A phenylalanine on a strand of the ribosome-associated translation inhibitor RaiA lay at the center of this antibody site, with charged strand residues and a lysine-bearing helix nearby. All structures and binding effects here were predicted from modelled interfaces, not measured.

Target: MNITVQSIKFDADQKLIDFIKRKSSKLEQYLDNIIEGVCYLRLENVEDEANKVVELKLNIPGNQLFAKAQAKTFEEATDIAVESLRRQINKHKTKNRTNVSNHKELLTEEESEF

Starting antibody Fv: VH: QVQLVQSGAEVKKPGSSVKVSCKASGGSLDQFFLSWVRQAPGQGLEWMGWINVPFDSPNYAQKFQGRVIITADESSNTAYMELNSLKSEDTAVYYCAKGPNPYYGQVSSSPGDELDIWGQGTMVTVSS VL: DIVLTQTPLSLPVSLGDQASISCRSSQSEYYSGGSSYLHWYLQKPGQSPKLLIYKTSKRYSGVPDRFSGSGSGTDFTLKISRVEAEDLGVYFCSQAYFFTSITFGAGTKLELK

Backbone model:
Amino acid sequence: MNITVQSIKFDADQKLIDFIKRKSSKLEQYLDNIIEGVCYLRLENVEDEANKVVELKLNIPGNQLFAKAQAKTFEEATDIAVESLRRQINKHKTKNRTNVSNHKELLTEEESEF
Amino acid sequence: QVQLVQSGAEVKKPGSSVKVSCKASGGSLDQFFLSWVRQAPGQGLEWMGWINVPFDSPNYAQKFQGRVIITADESSNTAYMELNSLKSEDTAVYYCAKGPNPYYGQVSSSPGDELDIWGQGTMVTVSS
Amino acid sequence: DIVLTQTPLSLPVSLGDQASISCRSSQSEYYSGGSSYLHWYLQKPGQSPKLLIYKTSKRYSGVPDRFSGSGSGTDFTLKISRVEAEDLGVYFCSQAYFFTSITFGAGTKLELK
Repeated sequence: MNITVQSIKFDADQKLIDFIKRKSSKLEQYLDNIIEGVCYLRLENVEDEANKVVELKLNIPGNQLFAKAQAKTFEEATDIAVESLRRQINKHKTKNRTNVSNHKELLTEEESEF
Repeated sequence: QVQLVQSGAEVKKPGSSVKVSCKASGGSLDQFFLSWVRQAPGQGLEWMGWINVPFDSPNYAQKFQGRVIITADESSNTAYMELNSLKSEDTAVYYCAKGPNPYYGQVSSSPGDELDIWGQGTMVTVSS
Repeated sequence: DIVLTQTPLSLPVSLGDQASISCRSSQSEYYSGGSSYLHWYLQKPGQSPKLLIYKTSKRYSGVPDRFSGSGSGTDFTLKISRVEAEDLGVYFCSQAYFFTSITFGAGTKLELK
């Protein structure tokens, strides 16, 4: 998956960029057809040391997935954003399985797990 | 053609909550991003947040973070905006508005930021 | 946060005049190699806003060709070649930034002299 990382008004070091690309690429385990990803890194104008913001967008067929996280480090914010995207992907896949099941098994439907 | 029809006007006391509904017709709610925008009397437009309905993924303006909850019910084709801890300055018309289908192969695209269809608005008055 | 500065805030005109409304963004760049898109809305009295121009220069369906949008970087313009009575109202520019929010200008009221 091609992931573009841009830092806003500062220079991100290569180790951080590589970390973001590695963590984001794990999302391919959950969705095969991710077209590309875009990540913005910025500092929030607040007095709190937890001012590192990661915004991560995934382009997928027919939609865009988005997560934003703020933490004391960009690495922590990245982990939160990636986990948010994983949950969004899994929730969407669960809906698709339920819809197909309802179509095929109207007469004998059983309760779906989570 | 998609249409967005909102719930009726409300009068609320300070400290209470309001929940405005936005029902889509002529298209499925799960085909687009839905935004909530408010307008105080005689003032400009203020974006509150959006939801990516198929993914149950809301995003809130920082000013409203912690006070606003945006949800959607795909079975009734209806979205909701709930605003808590109301103050007199929350008196406004509240709009729901949709963006186009956000599928793009380009990095520069933003999710549904042009709002092509708007609801009729819901007046919320907060007074003692 | 991005601030969108509209000028003028009030624009008195006669019917048939040309009109020009500016929107300046406090954000110079969003993306490597690209520019942020700007959108224009018209709100007539007692009505919801309606999309006029999207992605800086594209007219929305049903919008007359007397409306045109232009601009790049931080400076954007909406022009009306010949103002008609149905064009009166408040014009808003809007822009999203960082996938986190939509922001609006304060509005420009187009009104009769």

HC and LC mark the antibody's heavy and light chains, each numbered sequentially; residues without a chain label belong to the target. Each variant was compared with the parent, the best design up to that point.

## Variant 1: LC F98Q/F99N

Two CDR-L3 phenylalanines became polar amides. LC F98 had rested against I8, R42 and E55, and LC F99 against V38, Y40, K57 and the central F66. Predicted affinity was far lower. No reliable binding pose emerged, probably because amides could not replace the rings' broad nonpolar contact.

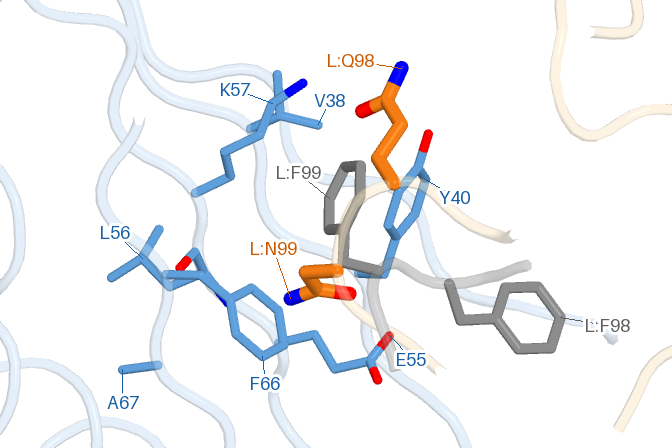
LC F98Q/F99N overlaid on the parent's pose near V38, Y40, K57 and F66, with old side chains gray, new ones orange and target residues blue. Each close-up shows one of several predicted models, with close polar atoms joined by dashes; only those that persist from model to model count as bonds in the text.

## Variant 2: HC P54I/N59H, LC Y30N

The backbone of HC P54 had hydrogen-bonded to K95, while HC N59 grazed K68 and LC Y30 grazed Q6 and Y40. This variant ranked far lower. It could not be placed confidently, leaving the responsible substitution unknown.

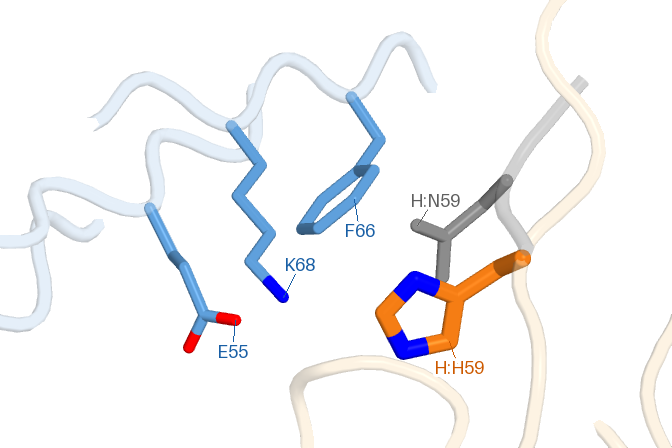
HC N59H near E55, F66 and K68.

## Variant 3: HC P54E/G99R, LC T100S

HC P54, with its backbone bond to K95, changed alongside HC G99, which had no stable contact, and LC T100, which hydrogen-bonded to E55 and touched K68. The predicted effect was positive, and this became the parent.

In a shifted pose, HC E54 kept the backbone bond and added hydrogen bonds to N63 and H92. HC R99 bonded to Q64, while LC S100 bonded to E55 and touched F66. Elsewhere, HC F33 met Q64 and LC Y97 met R42. The added contacts plausibly helped, though no substitution was isolated.

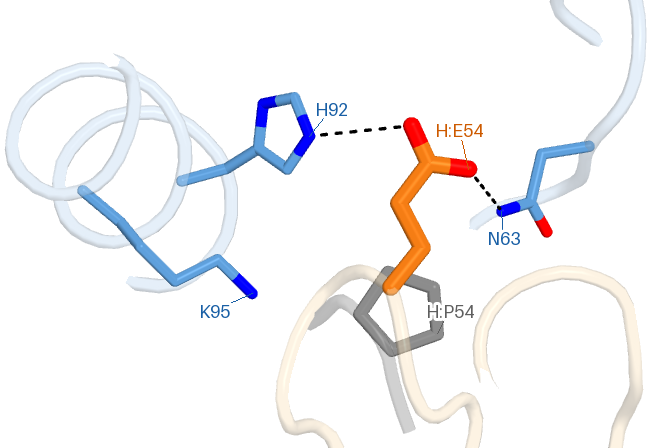
HC P54E beside N63, H92 and K95.

## Variant 4: HC E54L/S57M/Y103F

HC E54 had bonded to N63, H92 and K95, HC S57 had bonded to Q88, and HC Y103 had brushed G62. The substitutions were predicted to be very harmful. No dependable pose remained, perhaps because leucine and methionine could not reproduce the side-chain hydrogen bonds to the polar helix face.

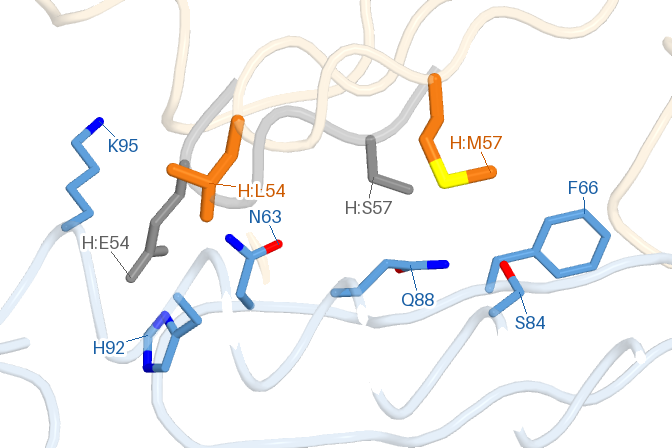
HC E54L/S57M near N63, Q88, H92 and K95.

## Variant 5: LC Y97L/F99L

Leucines replaced LC Y97, which lay against R42, and LC F99, which covered V38, Y40, K57 and F66. The pair was predicted to be harmless but no improvement, so the parent stayed. The pose moved, and LC L97 lost contact while LC L99 retained K57 and F66. A sizeable aliphatic side chain apparently sufficed there.

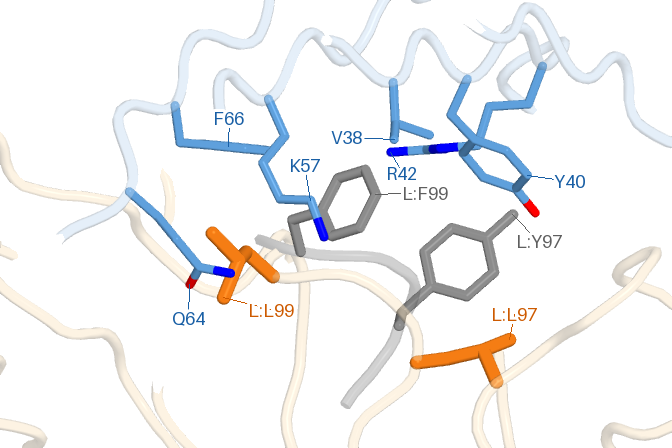
LC Y97L/F99L with Y40, R42, K57 and F66.

## Variant 6: HC V107P, LC S100D

HC V107 had touched E36, and LC S100 had bonded to E55 and touched F66. Predicted affinity was lower. Neither new residue held a contact, and LC Y97 left R42. Aspartate may have been unwelcome near the acidic E55, or proline may have distorted CDR-H3.

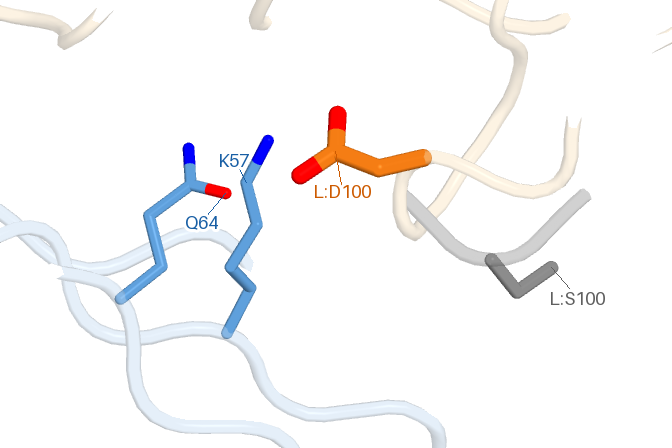
LC S100D near K57 and Q64, with the parent overlaid on the new pose.

## Variant 7: HC F33L, LC F99V

Two rings were removed: HC F33 from beside Q64, and LC F99 from V38, Y40, K57 and F66. The variant ranked lower. LC V99 reached only F66, and in the altered pose LC F98 left I8 and R42 for V38 and K57. Valine may have been too short where leucine had sufficed, although losing the HC F33 contact could also have mattered.

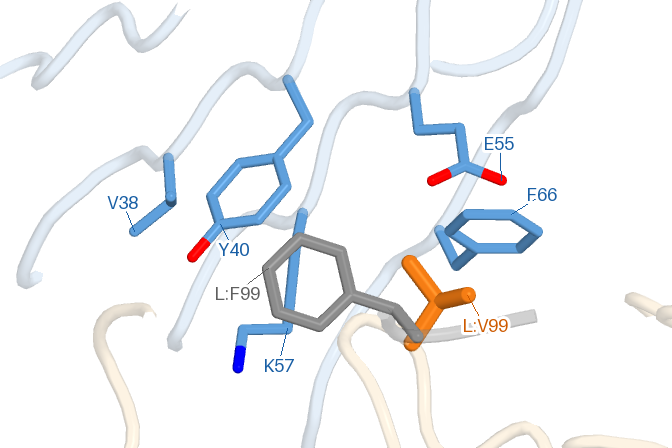
LC F99V among V38, Y40, K57 and F66.

## Variant 8: HC R99F

Phenylalanine replaced the CDR-H3 arginine that hydrogen-bonded to Q64. This single substitution was predicted to be helpful and was carried forward. HC F99 made no persistent target contact, so the contacts did not explain the gain. The ring may have supported the loop better, or losing a positive charge may have suited this lysine-rich site.

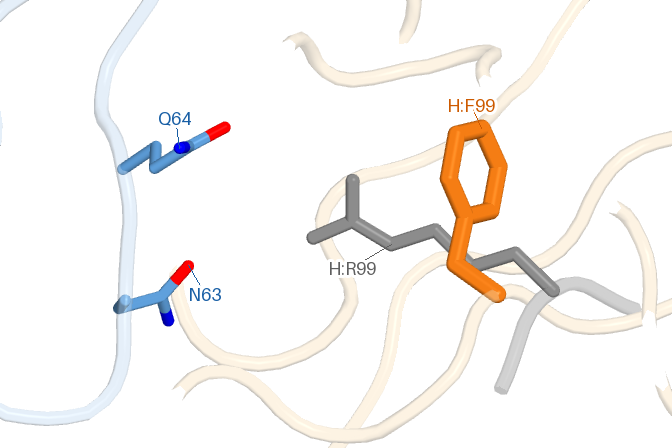
HC R99F near N63 and Q64.

## Variant 9: LC Y30F

LC Y30, whose backbone now hydrogen-bonded to Q6, lost its hydroxyl. Predicted affinity was essentially unchanged, and the parent was retained. LC F30 only skimmed Q6, suggesting that neither the hydroxyl nor that bond contributed much.

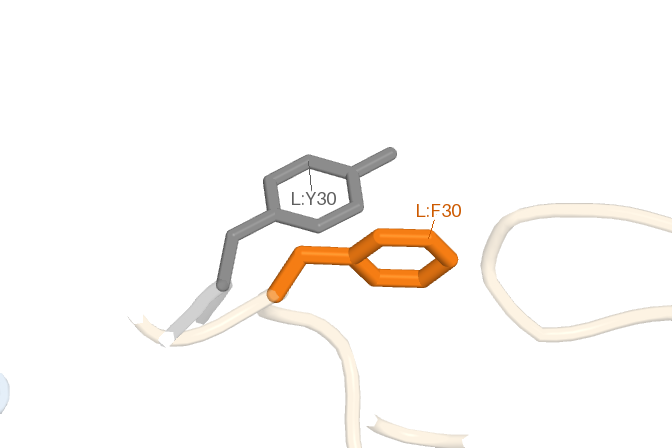
LC Y30F, with no target residue close enough to draw.

## Variant 10: HC S108K/S109E/S110K

Three CDR-H3 serines became charged residues. HC S108 had no regular partner, the HC S109 backbone bonded to Q64, and HC S110 brushed K57 and Q64. The predicted effect was neutral, and the substitutions were not kept.

Of the three, only HC K110 still grazed the target, at K57. As the pose shifted, LC F98 gained E55 while LC F99 lost V38, Y40 and E55. These serines seemed peripheral to the interface.

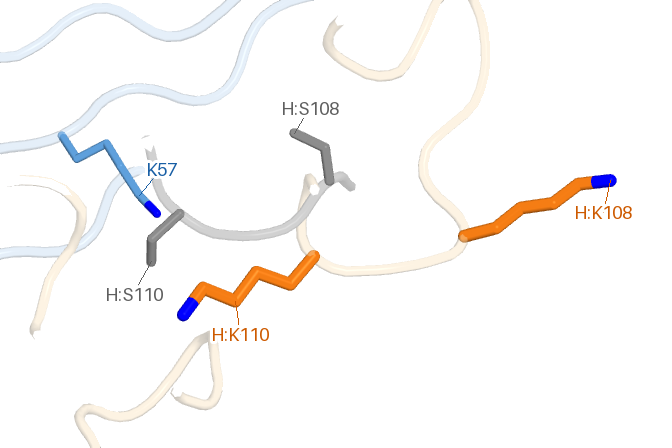
HC S108K/S110K near K57, with the parent overlaid on the new pose.

## Variant 11: HC N52R, LC Y31I/S100L

HC N52 had bonded to N63 and the Q64 backbone, LC Y31 had leaned on Y40, and LC S100 had bonded to E55 and touched K68. The variant ranked level with the parent, which stayed.

HC R52 kept N63 and LC I31 kept Y40, but LC L100 held no contact. The repositioned antibody lost the HC F33 contact and the HC E54 bonds to H92 and K95. A new salt bridge from HC D30 to K95 and extra helix packing by HC F55 may have compensated.

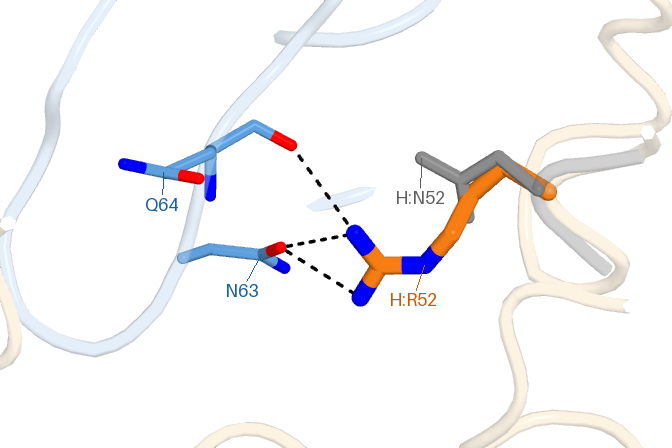
HC N52R beside N63 and Q64, with the parent overlaid on the new pose.

## Variant 12: HC F55V, LC Y97L

HC F55 had pressed against I60, N63, L65 and H92, and LC Y97 against R42. Predicted affinity was higher, and both substitutions entered the parent.

HC V55 contacted L65, Q88, K91 and H92, while LC L97 had no steady partner. The new pose paired HC D30 with K95, HC N59 with K68 and LC Y30 with I8, at the cost of backbone bonds to K95 and Y40 and a G62 contact. The smaller valine may have let CDR-H2 settle against the helix, but it was never tested alone.

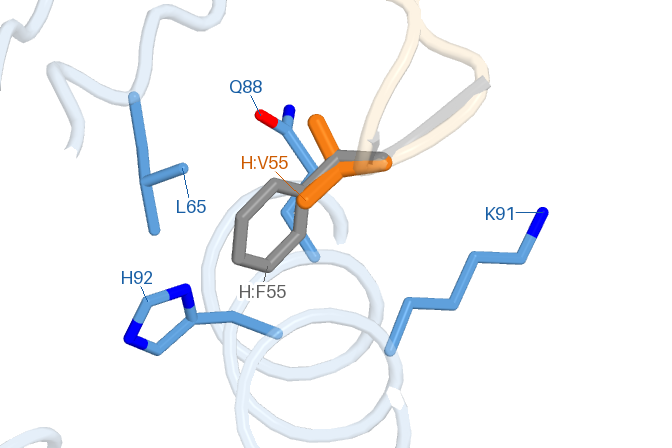
HC F55V among L65, Q88, K91 and H92, with the parent overlaid on the new pose.

## Variant 13: HC E54K/D56N

HC E54 had hydrogen-bonded to N63 and H92, and HC D56 had formed a salt bridge with K91. The predicted effect was strongly negative. Although HC K54 reached H92, K95 and N96, HC N56 scarcely met K91, and the HC D30 bridge to K95 disappeared. Removing two acids and adding a lysine likely spoiled the charge match with the basic helix.

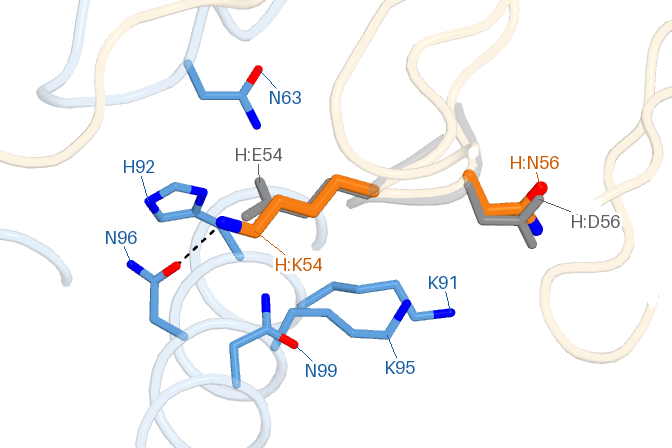
HC E54K/D56N near N63, K91, H92, K95 and N96.

## Variant 14: HC Q106D, LC S100R

HC Q106 had lightly touched I35 and P61, while LC S100 bonded to E55 and lay against F66. This variant ranked higher and became the parent. Neither new residue made a lasting contact, and in the shifted pose LC F99 replaced HC F33 against Q64. The contacts left the gain unexplained, though longer-range electrostatics may have contributed.

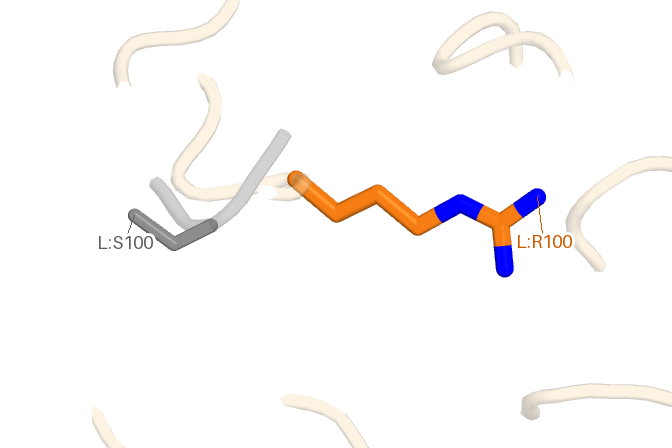
LC S100R with the parent overlaid on the new pose and no target residue close enough to draw.

## The resulting design

Variant 14 was the best overall, with predicted affinity far higher than the start and a confidently modelled interface. It carried HC P54E/F55V/G99F/Q106D and LC Y97L/T100R.

Final sequence: VH: QVQLVQSGAEVKKPGSSVKVSCKASGGSLDQFFLSWVRQAPGQGLEWMGWINVEVDSPNYAQKFQGRVIITADESSNTAYMELNSLKSEDTAVYYCAKFPNPYYGDVSSSPGDELDIWGQGTMVTVSS VL: DIVLTQTPLSLPVSLGDQASISCRSSQSEYYSGGSSYLHWYLQKPGQSPKLLIYKTSKRYSGVPDRFSGSGSGTDFTLKISRVEAEDLGVYFCSQALFFRSITFGAGTKLELK

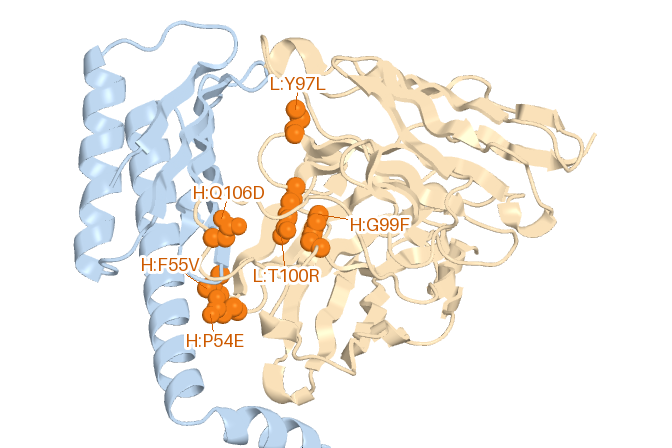
The final complex, with the target pale blue, the antibody pale orange and side chains that differ from the start as orange spheres.

## What the predictions favored

Against the helix, the predictions favored acidic and polar side chains: HC D56 for K91, HC D30 and HC E74 for K95, HC E54 for H92 and nearby N63, and HC S57 for Q88. A compact hydrophobic residue fitted at HC 55.

On the strands, they favored bulky nonpolar groups, with HC W50, LC F98 and LC F99 surrounding F66, flanked by hydrogen bonds from HC N52 to N63 and HC N59 to K68. Leucine was tolerated at LC 99. Phenylalanine outranked arginine at HC 99 without steady target contact, and the bond from LC 100 to E55 was dispensable.

The warnings all came from combined substitutions. With that caveat, the predictions favored avoiding small or polar residues at LC 98 and LC 99, aspartate at LC 100, and hydrophobic or basic replacements for the CDR-H2 glutamate facing the helix.